Engineer: A lone histidine sits among acidic and hydrophobic residues at this site on a Planctomycetota polyhydroxyalkanoic acid synthase.

The target sequence is MPAFKTEVPHSLGKDAATQRLKDFLDRIAEHYKDQISHLEGDWDENVLTFSLTTYGFTITGKLTVEEDAARVEGQLPLAAVAFRGRIEQSIADELRQELERPA

The starting nanobody is QVQLVESGGGLVRPGGSLRLSCAASGSIIIFDEMGWYRQAPGKQRELVARITSGGSTEYADSVKGRFTISRDNAKNAVYLQMNSLKPEDTAVYYCNAKARSRSYSVYWGQGTQVTVSS

Here is the predicted structure of the unmutated complex.
């Protein structure tokens, strides 16, 4: 399956950034509620594994929070490859928004 | 696979009542939150009411005093009693369920039409 990936830098450190991102999927679900029929994820330490269904397509991925960056990588169905760039940018924008939010 | 199935929608005159039901099939997870949203043509989907597994509720200002949400945790079901219906309540009503602990999930139903008209 086609891949997608993106990376957002931060200066919070792994533990603080992970804590800020605990609500990330809920924010995605709320912001894109008209477009998402299903969203799930599971946190294991600093790694979020997720699955998202939008417009009939299922997108899977993994968010890894490191000391200086948050990295997302995942898989798209072939039919959704035309949207890869928009998906990467949307994820990056939401991560940046949360990681740059005042405490 | 989890499915949320709504029922109870329909056509009703102003001042009437409807009761919406939604059950989650295919899941053994008790959701932390279940609720109802609605979407009128040309508008964004908006919260109507939500209820936690512990029974705490939240309502949109436009429905307070007229709508009551309840849930049955054993059946994984949520209900919306809609009284004193107005034409502006006309919309597709969507069931929503969320789990938020270590395993996050959110599901939406397909929607049920509520039409309030003379």
């Amino acid at each position: 399956m086609p891949a997608f990936k993106t990376e957002v830098p931060h200066s919070l450190g792994k533990d603080a950034a992970t804590q800020r991102l605990k609500d990330f999927l809920d924010r995605i679900a709320e912001h894109y509620k008209d477009q998402i029929s299903h969203l799930e994820g599971d946190w294991d330490e600093n790694v979020l594994t997720f699955s998202l269904t939008t417009y009939g397509f299922t997108i899977t991925g993994k968010l890894t929070v490191e000391e200086d960056a948050a990295r997302v990588e995942g898989q798209l169905p072939l039919a959704a490859v035309a949207f890869r760039g928009r998906i990467e940018q949307s994820i990056a924008d939401e991560l940046r928004q949360e990681l740059e939010r005042p405490a | 696979q989890v499915q949320l199935v709504e029922s109870g929608g329909g056509l009703v005159r102003p001042g009437g009542s409807l009761r919406l039901s939604c059950a989650a099939s295919g899941s053994i997870i008790i959701f932390d939150e279940m609720g109802w949203y609605r979407q009128a043509p040309g508008k964004q989907r908006e919260l109507v009411a939500r209820i936690t597994s512990g029974g705490s509720t939240e309502y949109a200002d436009s429905v307070k005093g007229r709508f009551t949400i309840s849930r049955d945790n054993a059946k994984n079901a949520v209900y919306l009693q809609m009284n004193s219906l107005k034409p502006e309540d006309t919309a597709v009503y969507y069931c929503n369920a969320k789990a938020r602990s270590r395993s996050y999930s959110v599901y939406w139903g397909q929607g049920t039409q509520v039409t309030v008209s003379s």

Analyst: Structures and binding outcomes here are all computed, not measured. Numbering runs sequentially along each chain, without an antibody scheme. The best design so far is the reference.

Engineer: Take glycine in place of the binder's Arg102, phenylalanine in place of Tyr104 and leucine in place of Ser105, all in CDR3. The start has no reliable pose to show their contacts. Does binding improve, suffer or hold?

Analyst: It is predicted to suffer, so the start remains the reference. This design has no dependable pose either, leaving no contacts to explain why.

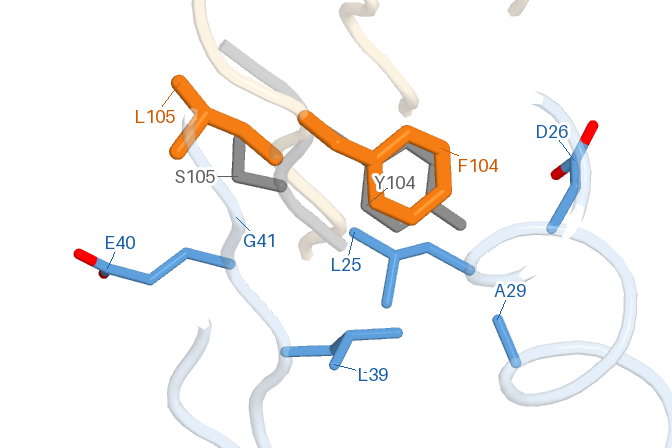
Phenylalanine in place of Tyr104 and leucine in place of Ser105 near target Leu25, Asp26 and Glu40, with old side chains gray, new ones orange and target residues blue. Here and below, any dashes link polar atoms that lie close in one sampled model; the text counts only contacts that most of the models share.

Engineer: With arginine in place of Ser103, whose contacts are also unknown, is the binder stronger or weaker?

Analyst: Stronger, by prediction, and it becomes the reference. A credible pose emerges, with Arg103 against the target's Asp42. The longer side chain may help seat the loop, though the contact is packing and doesn't establish a role for charge.

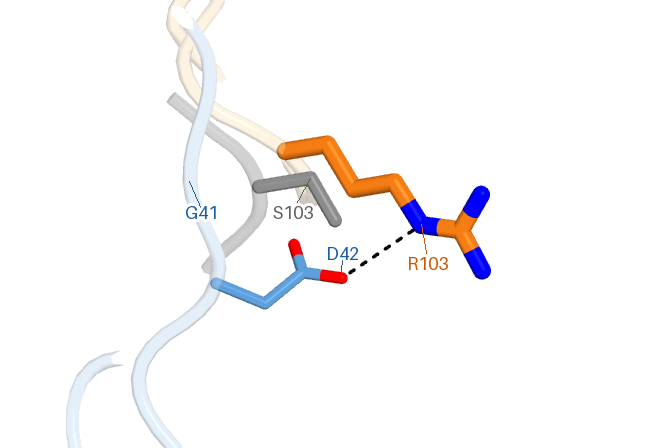
Arginine in place of Ser103, with target Gly41 and Asp42.

Engineer: The binder's Lys98 forms a salt bridge with target Asp26, Ser105 rests on Glu40, and Tyr107 packs and hydrogen-bonds with His38. Is it neutral to put proline in place of Lys98, glutamine in place of Ser105 and asparagine in place of Tyr107?

Analyst: No, it's predicted to be very detrimental, and the pose becomes uncertain. Proline cannot form that salt bridge and may distort the loop, but no mutation is isolated.

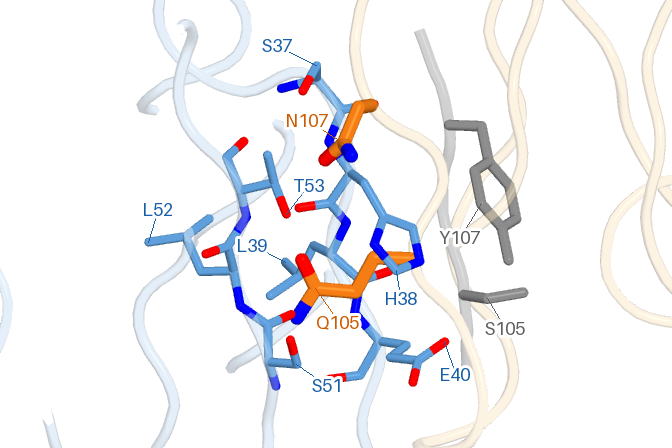
Asparagine in place of Tyr107 and glutamine in place of Ser105, laid onto the earlier pose by target His38 and Glu40.

Engineer: Consider glutamate in place of Arg103, lysine in place of Tyr104 and arginine in place of Ser105. Arg103 and Ser105 touch target Asp42 and Glu40. Tyr104 packs on Leu25, Asp26 and Leu39, hydrogen-bonds to Asp26, and pairs backbones with Gly41. Is affinity intact?

Analyst: No, predicted affinity drops sharply, with no convincing pose. Trading a ring for a charge beside the target's leucines is one plausible cause.

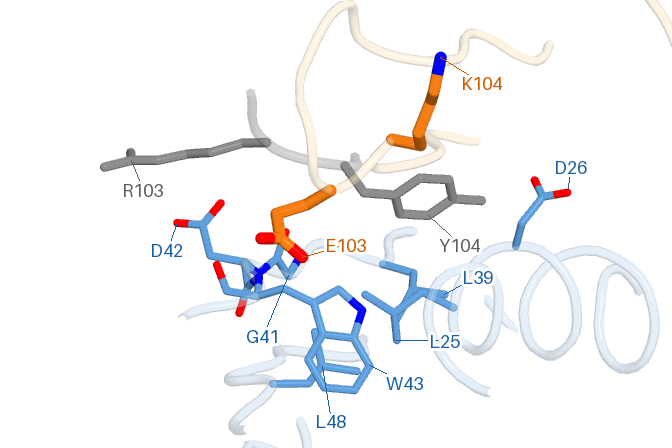
Lysine in place of Tyr104 and glutamate in place of Arg103, laid onto the earlier pose by target Leu25, Leu39 and Asp42.

Engineer: Should I prioritize histidine in place of Arg102, arginine in place of Ser105 and lysine in place of Tyr107? The old residues graze target Asp42, rest on Glu40 and engage His38, respectively.

Analyst: No, predicted binding falls steeply and no reliable pose forms. Added positive charge apparently isn't enough on this acidic surface, though the culprit is unclear.

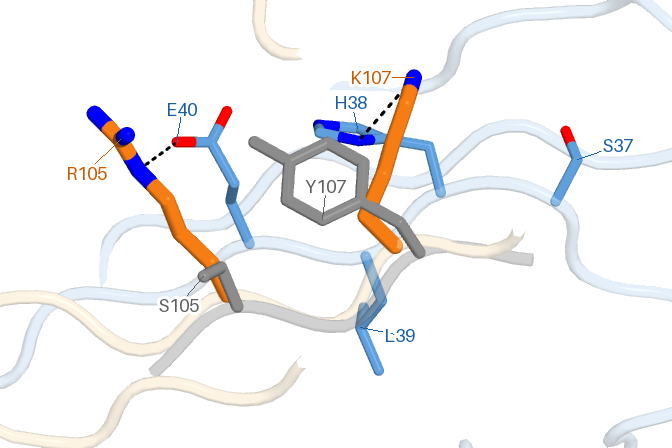
Lysine in place of Tyr107 and arginine in place of Ser105, with target His38 and Glu40.

Engineer: The binder's Val106 packs and pairs backbones with target Leu39, between Tyr104 on the leucines and Tyr107 on His38. Estimate the effect of phenylalanine in place of Tyr104, tryptophan in place of Val106 and glycine in place of Tyr107.

Analyst: Binding likely improves greatly, and all three mutations join the reference. Trp106 keeps the backbone bond and spreads across target Ala29, Lys33, Ile36 and Leu39. Phe104 loses the hydrogen bond to Asp26 but keeps its packing and backbone bond, and adds packing on Gly41. Gly107 only skims Ser37 and His38.

Elsewhere, the binder's Arg100 now packs on Asp26 and Trp108 bonds to the Lys33 backbone, while Arg45 and Ser105 lose their packing on Asp34 and Glu40. Fuller coverage of the hydrophobic surface between helix and strand may explain the gain, but the mutations share the credit.

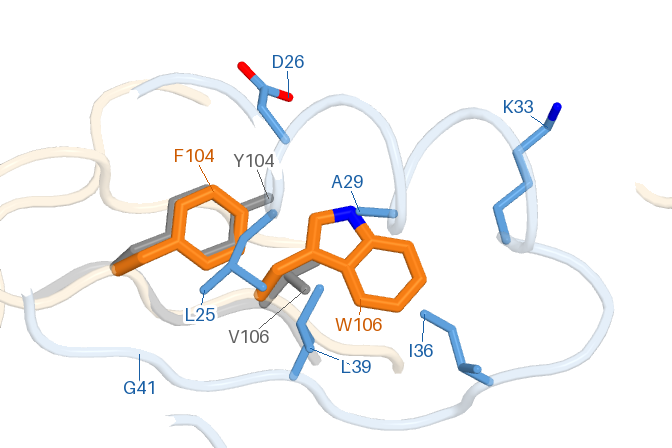
Phenylalanine in place of Tyr104 and tryptophan in place of Val106, with target Leu25, Ala29, Lys33, Ile36 and Leu39.

Engineer: Arg102 now hydrogen-bonds to the backbone of target Trp43. Does aspartate in place of Arg102 make a stronger binder or a weaker one?

Analyst: Neither; it's predicted to bind about equally, so the reference stays. Asp102 just brushes target Asp42, and the binder's Arg100 stops packing on Asp26. Tolerating a charge reversal suggests that position 102 is peripheral.

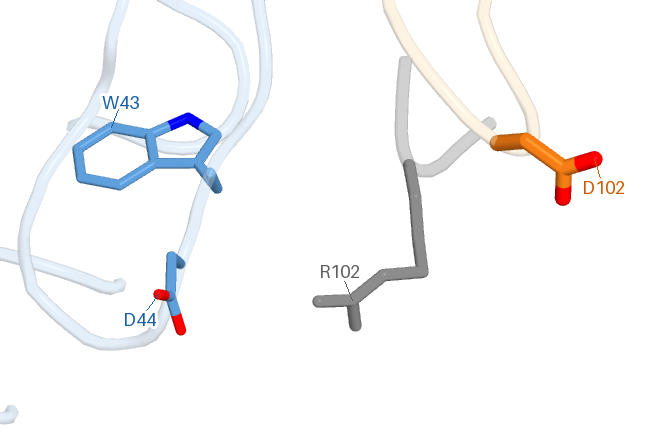
Aspartate in place of Arg102, with target Trp43 and Asp44.

Engineer: Trp106 covers target Ala29, Lys33, Ile36 and Leu39. Is leucine in place of Trp106 neutral?

Analyst: No, the predicted harm is large, and the pose is no longer trustworthy. Leucine is hydrophobic too, but probably cannot span the surface that the broad indole ring covers.

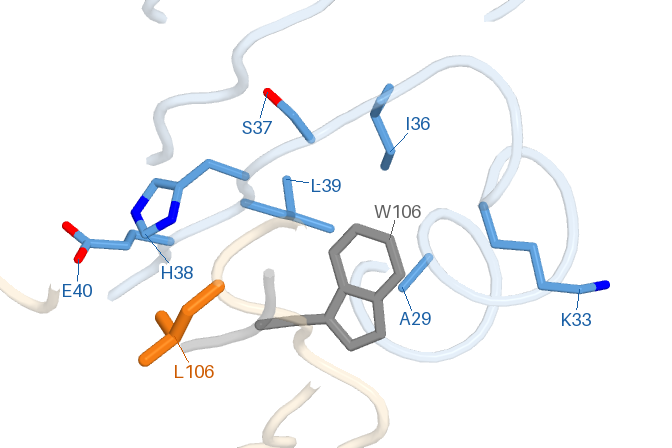
Leucine in place of Trp106, laid onto the earlier pose by target Ala29, Lys33, Ile36 and Leu39.

Engineer: Does affinity survive glycine in place of Phe104, tyrosine in place of Trp106 and asparagine in place of Gly107? The two rings share target Leu39, and Gly107 lightly meets Ser37 and His38.

Analyst: No, modelled affinity plunges, with no settled pose. Removing one ring and shrinking the other probably strips away much of the hydrophobic contact, though the effects can't be separated.

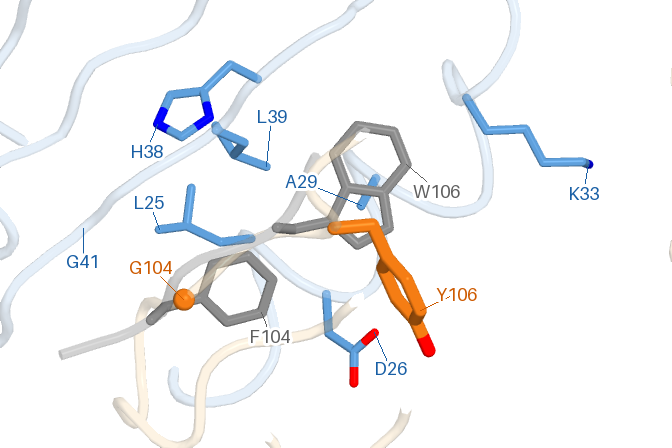
Tyrosine in place of Trp106 and glycine in place of Phe104, laid onto the earlier pose by target Leu25, Ala29 and Leu39.

Engineer: Back to Arg102 and its bond to target Trp43. Is asparagine in place of Arg102 worth prioritizing?

Analyst: Not particularly; predicted binding is essentially unchanged, and the reference keeps arginine. Asn102 only grazes target Asp42, so the Trp43 bond again looks dispensable.

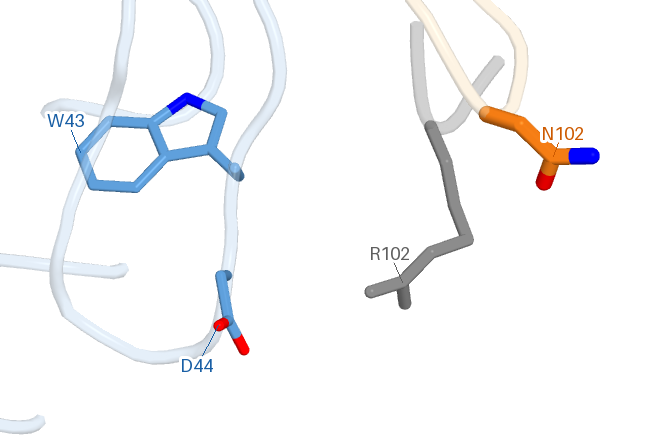
Asparagine in place of Arg102, with target Trp43 and Asp44.

Engineer: Trp106 both packs on the target and bonds to its Leu39 backbone. Does glycine in place of Trp106 improve, impair or maintain binding?

Analyst: It likely impairs it severely, leaving no dependable pose. Glycine could still offer a backbone bond, so the missing side chain, perhaps with added flexibility, is the probable cause.

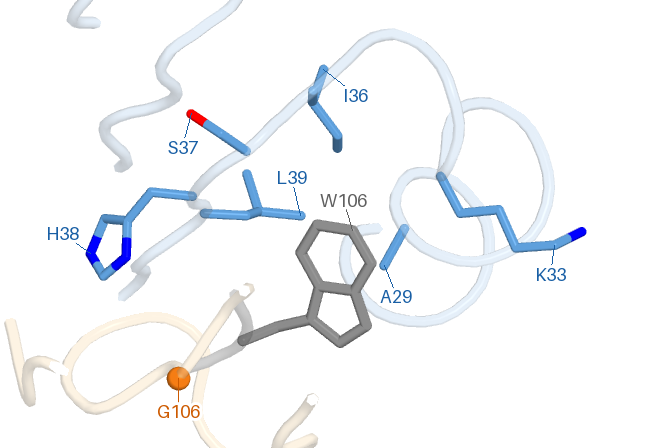
Glycine in place of Trp106, laid onto the earlier pose by target Ala29, Ile36 and Leu39.

Engineer: Take lysine in place of Arg100, leucine in place of Ser105 and tyrosine in place of Trp106. Arg100 forms salt bridges with target Asp23 and Asp26, Ser105 skims His38 through Glu40, and Trp106 reaches from Leu39 to Lys33. Stronger or weaker?

Analyst: Weaker, according to the prediction. Lys100 holds only Asp26, while Leu105 packs on Glu40. Tyr106 keeps Ala29, Ile36, Leu39 and the backbone bond but misses Lys33. The smaller ring or the lost salt bridge could be responsible.

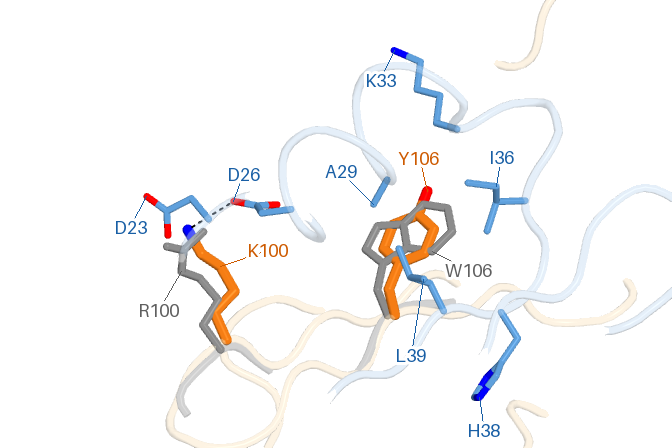
Tyrosine in place of Trp106 and lysine in place of Arg100, with target Asp23, Asp26, Lys33 and Leu39.

Engineer: Is it neutral to put serine in place of Arg102, valine in place of Ser105 and arginine in place of Gly107? Arg102 bonds to target Trp43, and the other two lightly touch the strand around His38.

Analyst: No, it's predicted to be detrimental. Ser102 just brushes Asp42, yet Val105 packs on Glu40 and Arg107 packs and hydrogen-bonds with His38. These contacts don't explain the decline.

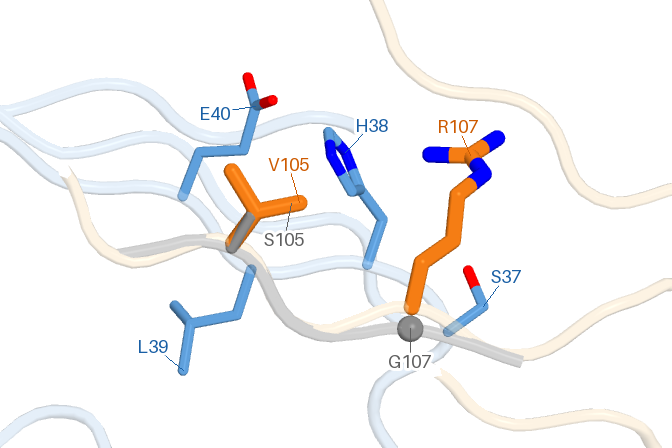
Arginine in place of Gly107 and valine in place of Ser105, with target His38 and Glu40.

Engineer: Arg100 pairs with target Asp23 and Asp26, Arg103 now forms a salt bridge with Asp42, and Ser105 makes little contact. Is affinity intact with phenylalanine in place of both Arg100 and Arg103, and alanine in place of Ser105?

Analyst: No, expected affinity drops heavily and the pose becomes unreliable. Rings cannot form those salt bridges and may suit the acidic surroundings poorly, but no single mutation can be blamed.

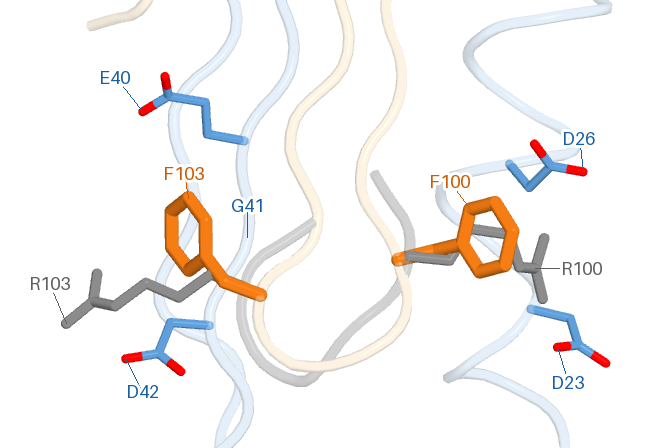
Phenylalanine in place of Arg103 and Arg100, with target Asp23, Asp26 and Asp42.

Engineer: Starting from those same contacts, should I prioritize lysine in place of Arg100, aspartate in place of Arg103 and threonine in place of Ser105?

Analyst: There's no particular reason to; predicted binding is about the same, so the reference stands. Lys100 bridges to target Asp26, Thr105 hardly touches the strand, and Asp103 packs on Asp42 despite their like charges. Positive charge at 103 therefore seems optional here.

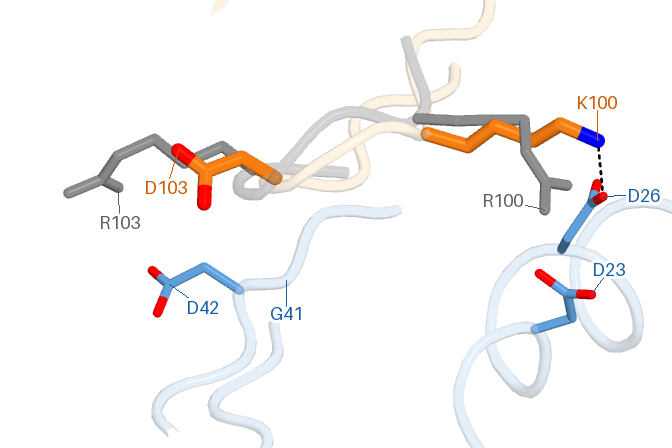
Aspartate in place of Arg103 and lysine in place of Arg100, with target Asp23, Asp26 and Asp42.

Engineer: Arg100 holds target Asp23 and Asp26, Arg102 bonds to Trp43, and Ser105 skims the strand. Estimate the effect of lysine in place of Arg100, glutamine in place of Arg102 and leucine in place of Ser105.

Analyst: Binding likely improves, and all three are kept. Lys100 bridges both aspartates, Gln102 grazes Asp42, and Leu105 packs on Glu40, which may help. Lys100 and Leu105 also appeared in a design predicted to be weaker, with Tyr106 and Arg102, which suggests that context matters and fits a preference for Trp106.

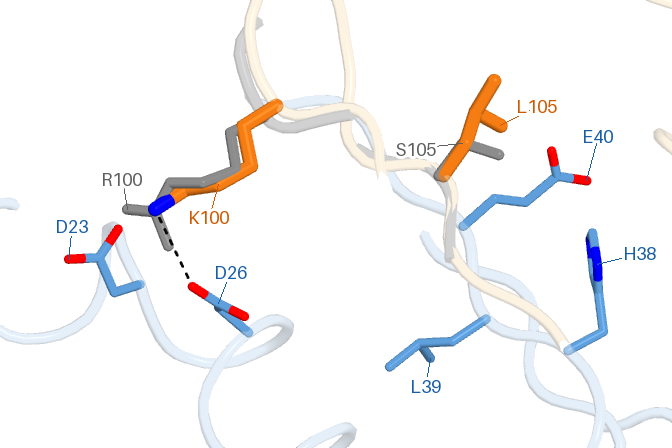
Lysine in place of Arg100 and leucine in place of Ser105, with target Asp23, Asp26 and Glu40.

Engineer: Which design is best overall?

Analyst: That one, with a confidently modelled interface and far better predicted binding than the start. Its sequence is QVQLVESGGGLVRPGGSLRLSCAASGSIIIFDEMGWYRQAPGKQRELVARITSGGSTEYADSVKGRFTISRDNAKNAVYLQMNSLKPEDTAVYYCNAKAKSQRFLWGWGQGTQVTVSS

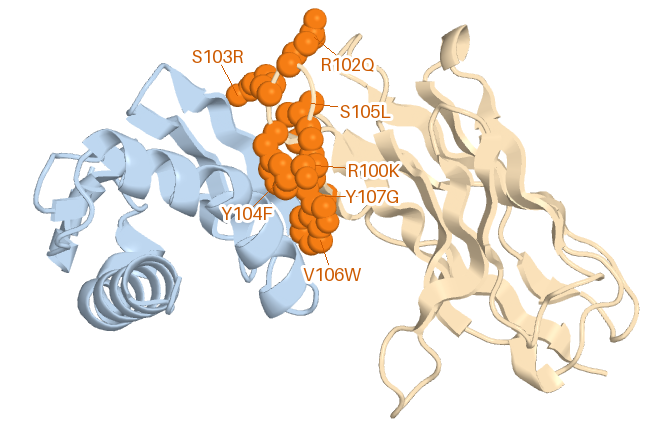
The whole final complex, with the target pale blue, the binder pale orange and side chains that differ from the start as orange spheres.

Engineer: What does this target want from a binder?

Analyst: The predictions favor two aromatic residues on its hydrophobic surface: phenylalanine at binder position 104 over Leu25 and Leu39, and tryptophan at 106 over Ala29, Lys33, Ile36 and Leu39. Backbone bonds from 104, 106 and framework Trp108 tie the binder to target Gly41, Leu39 and Ser37.

Around that core, they favor positive side chains at 98 and 100, facing Asp26 and, for 100, Asp23. Arg103 ends up bridging to Glu40 and packing on Asp42, though its charge appears negotiable. Leucine fits at 105, glycine suffices at 107 while framework Gln1 engages His38, and 102 accepts varied polar residues.

They disfavor shrinking Trp106 and, less certainly because those mutations came in groups, removing the ring at 104, putting proline at 98, or replacing the arginines at 100 and 103 with aromatic rings.